The starting design is a 63-residue, three-helix minibinder that lies against a largely helical face of a phage tail assembly protein from the Rhizobium/Agrobacterium group.

Target sequence: MATVTVKKGATPSEEIVDDANRVVFETDKRGRRIGFRKMSMSMRRRLFKILSAEAGSKVQYVGLAAVAVCVTQINDDPISFPQTESEIDFLIDRLDDDGFEAVGAGMKKHFKIGETSGKVADEAKN

Starting binder: SLPEKLKANHKEFLEGLSREQLIIMKGMVENIRARLIAAGEKENSFDVKLATSFIKIVEGLLQ

The complexes described here are models, and every binding outcome is a prediction drawn from them rather than a measurement.

On the binder's first helix, Leu6, Asn9 and His10 follow the target from Val59 to Val67. Binder Glu12 forms a salt bridge with target Arg44, and binder Phe13 nestles among the target's Arg44, Leu47, Phe48, Leu51 and Val62. Most other contacts gather around two hydrophobic target side chains: Phe48 meets the binder's Leu17, Gln21, Ile24 and Met25, while Val59 meets its Val29, Ile32, Leu50 and Phe54.

The first mutation is I32S, on helix 2, where the isoleucine rests against target Ser57 and Val59. The mutant is a far poorer predicted binder than the starting design, which remains the current lead. It has no dependable placement on the target, perhaps because serine is too small and polar to cover the valine.

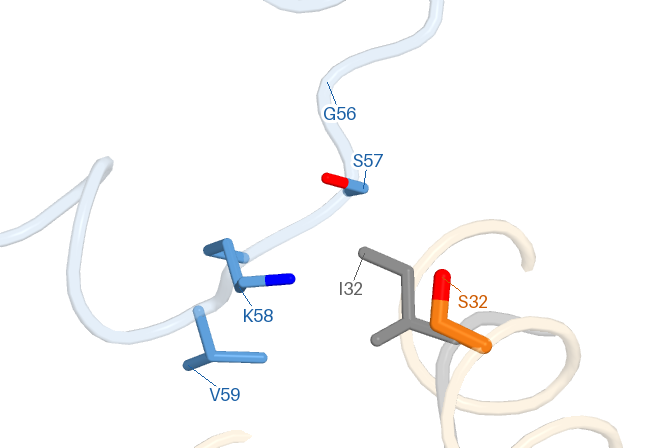
I32S overlaid on the earlier pose near target Ser57 and Val59, with the old side chain gray, the new one orange and target residues blue. Here and below, any dashes link polar atoms that lie close in one sampled model; the description keeps to bonds found in a majority of the models.

L2S changes a leucine at the start of helix 1 that only grazes target Gln60. This mutant is expected to be a weaker binder and is set aside. Its position on the target is uncertain, and so faint an original contact does not readily explain the loss.

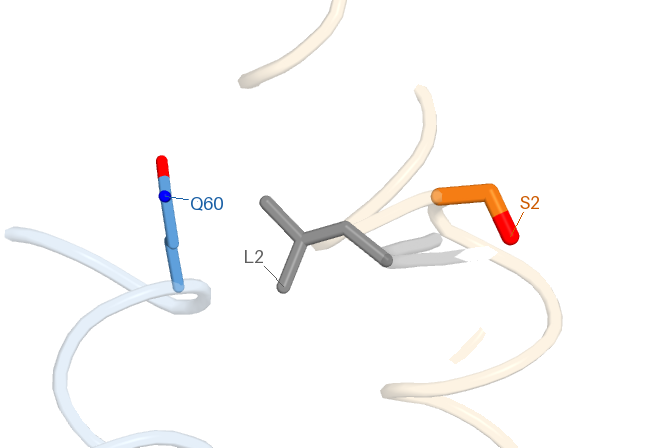
L2S overlaid on the earlier pose beside target Gln60.

Next, Q21E comes together with G60K. Binder Gln21, on helix 2, lies against target Phe48, while Gly60, on helix 3, has no lasting contact with the target. The result is a better predicted binder, and it becomes the current lead with both mutations. Glu21 still meets Phe48 and adds a salt bridge to target Arg45, whereas Lys60 stays off the interface. The charge pair may help, but lysine also favors a helix more than glycine does, and the two effects cannot be separated here.

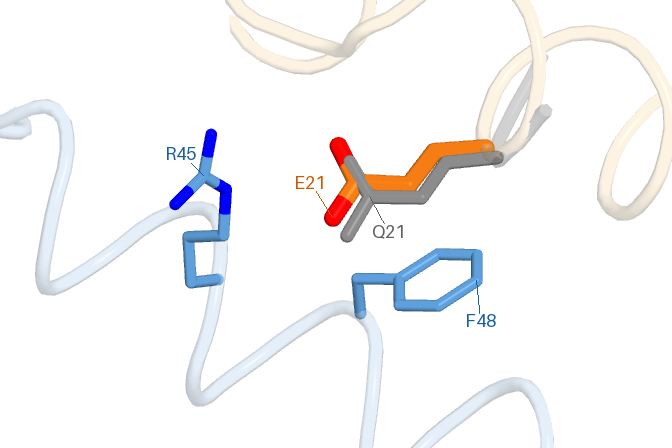
Q21E with target Arg45 and Phe48.

On helix 3, L50Y replaces a leucine that sits against target Val59 and Gln60. Predicted binding is much weaker than for the current lead, so leucine stays. The tyrosine only brushes Gln60, and although binder Met28 picks up target Ser52, the binder's Leu6 loses target Gln60 and its Asn9 loses target Gly63. The larger ring probably does not fit the leucine's space and unsettles helix 1 as well.

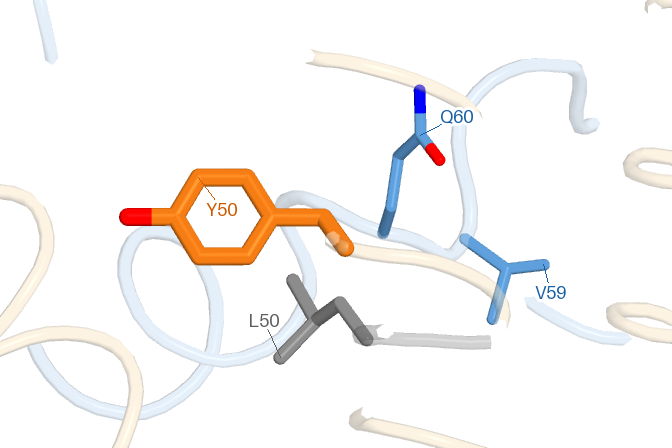
L50Y with target Val59 and Gln60.

F13Y and V29A alter two hydrophobic contacts: the helix 1 ring lodged among target Arg44, Leu47, Phe48, Leu51 and Val62, and the helix 2 valine touching target Val59. The pair makes a far poorer predicted binder and is dropped. No reliable arrangement of the complex emerges. Burying a hydroxyl in a mostly nonpolar site could be costly, as could trimming the valine.

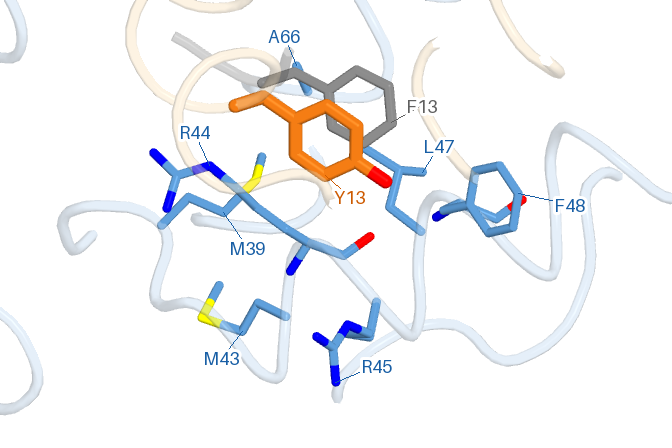
F13Y overlaid on the earlier pose among target Arg44, Leu47 and Phe48.

E12Q and G16E both fall on helix 1. Glu12 holds target Arg44 through a salt bridge and a backbone hydrogen bond and also touches target Ile113, while Gly16 just skims target Met41 and Arg44. This mutant is expected to be a much weaker binder, and neither mutation is kept. The model cannot place it with confidence. Neutralizing Glu12 removes a charge pair that a glutamate one turn along apparently does not replace, and position 16 may have little room for a side chain.

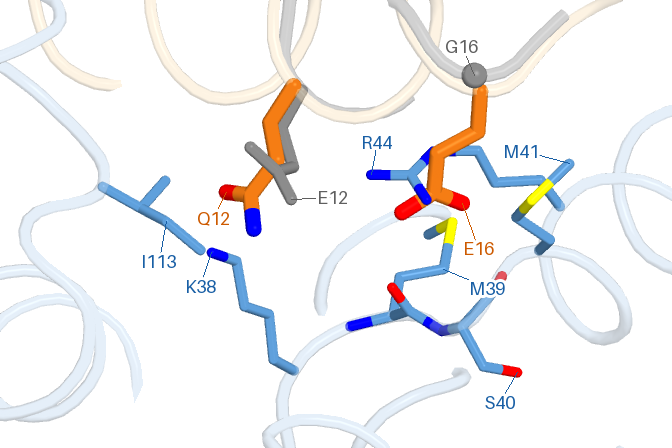
E12Q and G16E overlaid on the earlier pose near target Met41, Arg44 and Ile113.

I32V with L50A shortens two binder side chains that meet target Val59, with Leu50 also reaching target Gln60. The current lead stands, as this is a far poorer predicted binder. The mutant finds no well-defined seat, plausibly because too much hydrophobic cover is taken from Val59, though each mutation's share is unknown.

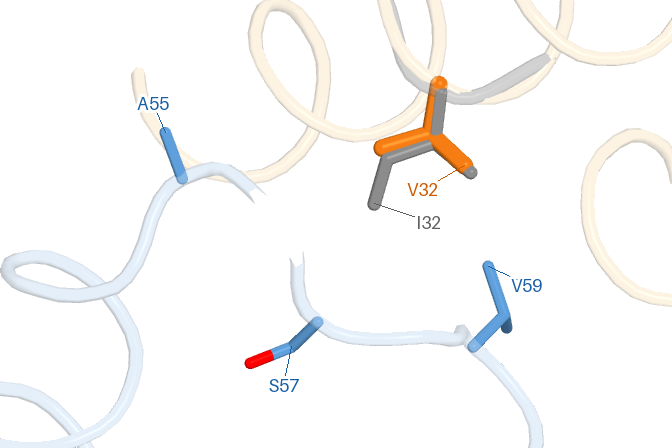
I32V overlaid on the earlier pose near target Ala55, Ser57 and Val59.

The next mutant carries K5F and E21Q. Lys5, on helix 1, has no steady partner on the target, and Glu21 touches target Phe48 while pairing with Arg45. Together they give a far better predicted binder, which takes over as the current lead. Phe5 reaches the target's Val67, Phe100 and Gly104, and the restored Gln21 keeps Phe48 but gives up the salt bridge. Burying the ring against this nonpolar patch is the likeliest explanation, although K5F is not tested alone. The bridge to Arg45 is evidently dispensable in this setting.

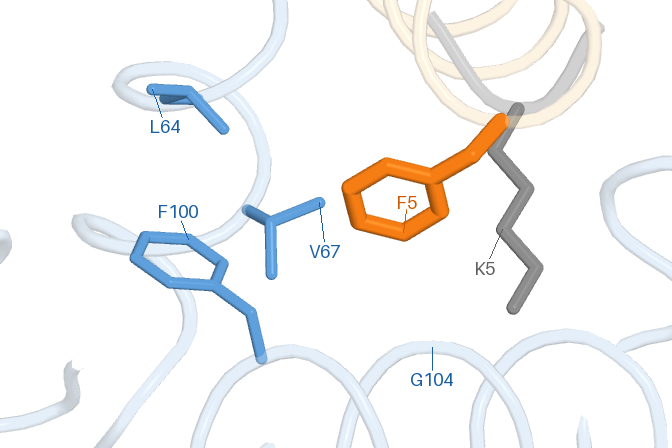
K5F with target Leu64, Val67, Phe100 and Gly104.

I24Y and V29L enlarge two helix 2 residues, which contact target Phe48 and Val59 respectively. Binding is predicted to be much weaker, and both are discarded. With no trustworthy pose to inspect, crowding at one or both sites is only a reasonable guess.

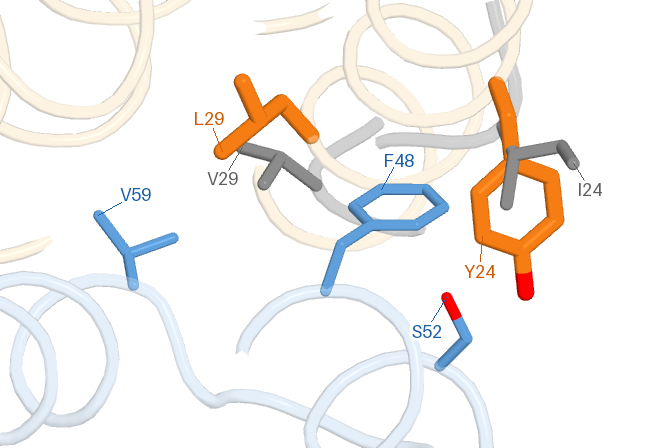
I24Y and V29L with target Phe48, Ser52 and Val59.

M28K, also on helix 2, replaces a methionine in glancing contact with target Leu51 and Val62. The mutant is expected to be a stronger binder and is carried forward as the current lead. Lys28 lies along target Ser52 and hydrogen-bonds to its backbone, and binder Leu17 gains a contact with target Arg44. Lysine seems to suit this spot because its long chain can rest on the surface while its amine reaches a backbone carbonyl.

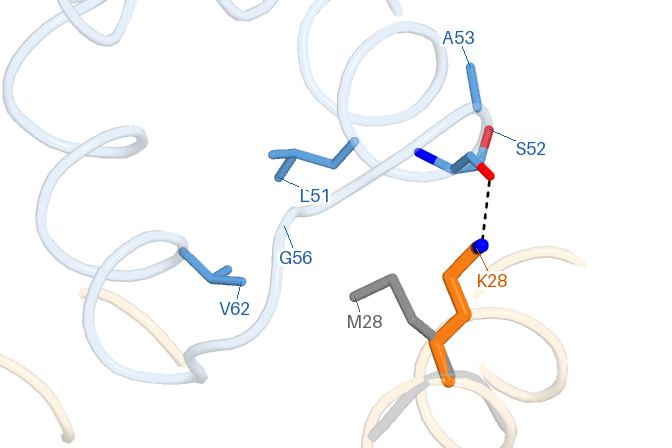
M28K with target Leu51, Ser52 and Val62.

N9L and K28Q change the helix 1 asparagine lying over target Gly63 and Val67, along with that new lysine at target Ser52. The combination is a far poorer predicted binder and goes no further. Leu9 adds target Ile113, binder Ile32 gains target Gly56, and Gln28 keeps the hydrogen bond to Ser52 without lying against it. Meanwhile, binder Phe5 loses target Phe100, Leu6 loses target Leu64, and Phe13 loses its backbone hydrogen bond to target Arg44. That pattern suggests helix 1 is nudged out of place, though either mutation could contribute.

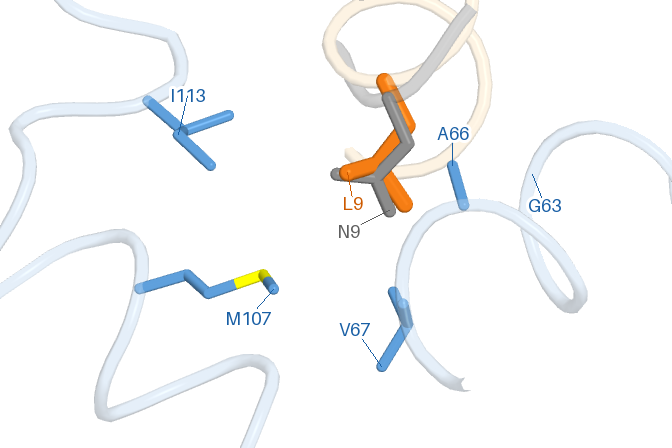
N9L with target Gly63, Val67 and Ile113.

F5Y adds a hydroxyl to the ring that meets target Val67, Phe100 and Gly104, and the accompanying I32V trims the residue at target Ser57 and Val59. This mutant is expected to be a weaker binder, leaving the current lead in place. Tyr5 hydrogen-bonds to the backbone of Phe100 but keeps close packing only with Gly104, while Val32 trades its partners for target Gly56. The new hydrogen bond apparently does not repay the hydrophobic contact lost at the two sites.

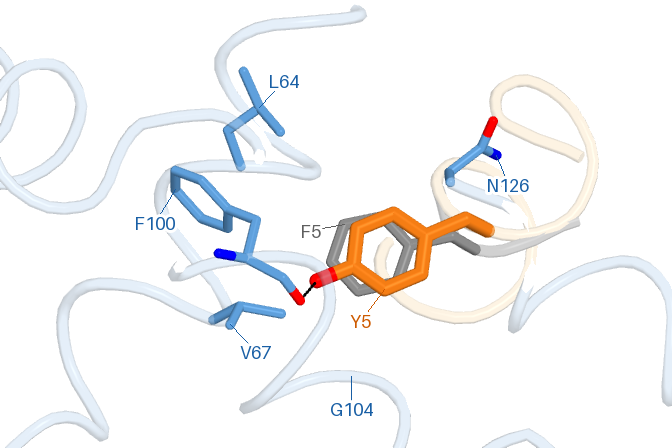
F5Y with target Val67, Phe100 and Gly104.

L6F and L17Y put aromatic rings in place of two leucines. Leu6, on helix 1, contacts target Gln60, Gly63 and Leu64, and Leu17, in the following loop, contacts target Arg44 and Phe48. A much poorer predicted binder results, so both leucines remain. The binder shifts on the target: Phe6 retains only Leu64, Tyr17 has no stable contact, Phe5 loses target Phe100, and Asn9 loses target Gly63 and Val67. One or both rings are probably too bulky for the original seating.

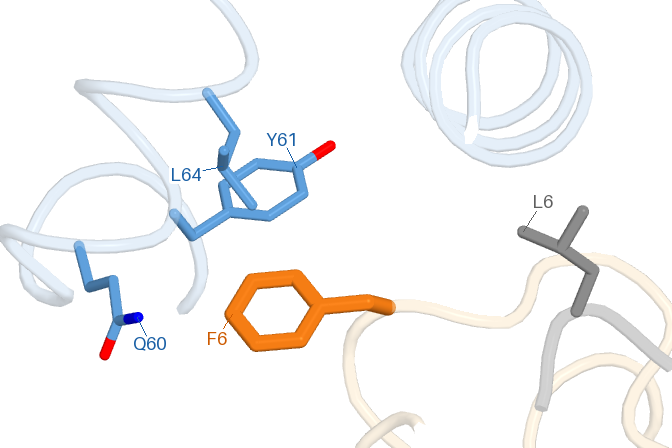
L6F near target Gln60, Tyr61 and Leu64, with the old binder overlaid on the new pose.

K28F and F46N replace the lysine bonded to target Ser52 and a helix 3 phenylalanine that lightly touches target Gln60. The mutant is expected to bind far more weakly and is not retained. Its docking is unresolved. A phenylalanine side chain cannot make the lysine's hydrogen bond, but losing Phe46 might also disturb the binder's own fold.

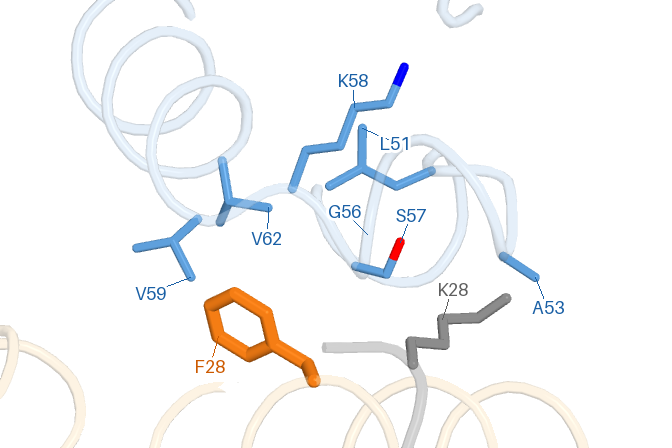
K28F with target Leu51, Gly56, Val59 and Val62.

I24W, on its own, swaps the helix 2 isoleucine beside target Phe48 for tryptophan. It is a poorer predicted binder, and the current lead is unchanged. Trp24 keeps Phe48 and reaches target Ser52, but binder Lys28 no longer lies against that serine, Leu17 loses target Arg44, and Asn9 loses target Gly63. The large indole appears to gain its contact at the expense of others.

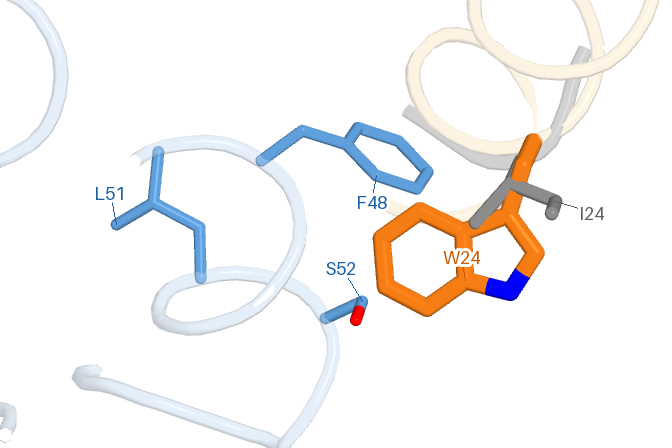
I24W with target Phe48, Leu51 and Ser52.

I24T puts threonine at the same position, where isoleucine touches target Phe48. Predicted binding is about the same, and the current lead keeps its isoleucine. Thr24 still meets Phe48, which suggests that a compact, branched side chain is enough here even when it is partly polar.

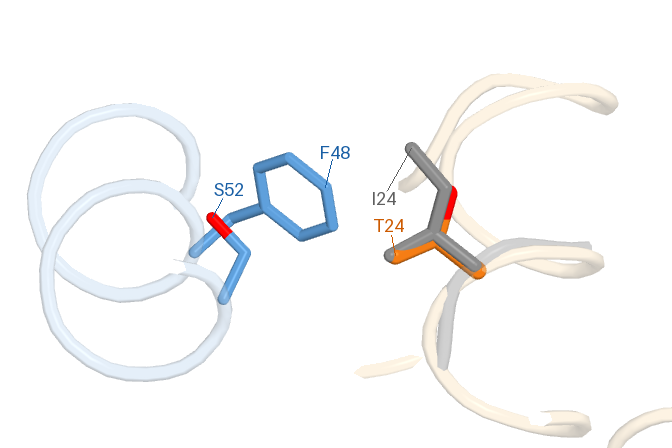
I24T with target Phe48 and Ser52.

The best design overall is the lead established by M28K. It differs from the start by K5F, M28K and G60K, with position 21 back at glutamine. It is a far better predicted binder than the starting design, and its interface is modeled with confidence.

Final binder: SLPEFLKANHKEFLEGLSREQLIIMKGKVENIRARLIAAGEKENSFDVKLATSFIKIVEKLLQ

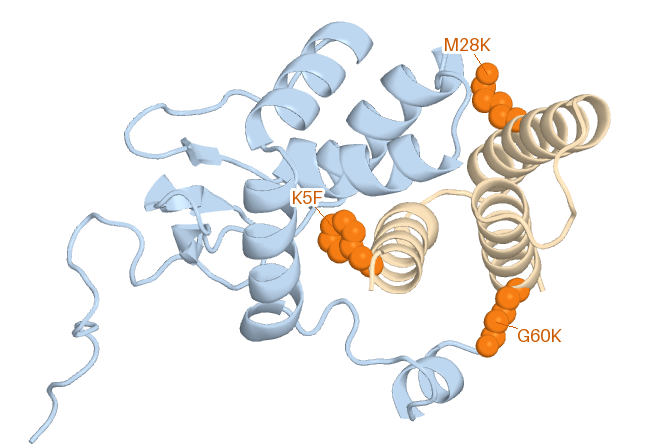
The whole final complex, with the target pale blue, the binder pale orange and the side chains that differ from the start as orange spheres.

Against this target, the predictions favor a binder whose first helix lies snugly along the surface. That means phenylalanine at position 5 for the target's Val67, Phe100 and Gly104 patch, Leu6 and Asn9 over target Gly63, Glu12 paired with target Arg44, and Phe13 in the hydrophobic site beside target Phe48. They also favor aliphatic side chains of the original size at binder positions 29, 32 and 50 around target Val59, leucine at 17, and a lysine at 28 that can reach the backbone of target Ser52. The evidence is most direct for positions 28, 32 and 50, each changed alone, while the other preferences rest on paired mutations.

Binder position 24 accepts isoleucine or threonine, a salt bridge from position 21 appears optional, and Leu2 is worth keeping although its contacts do not show why. The predictions argue against large rings at positions 24 and 50, and probably at 6 or 17, against thinning the cover over target Val59, and against local gains in contact that loosen the seating of helix 1.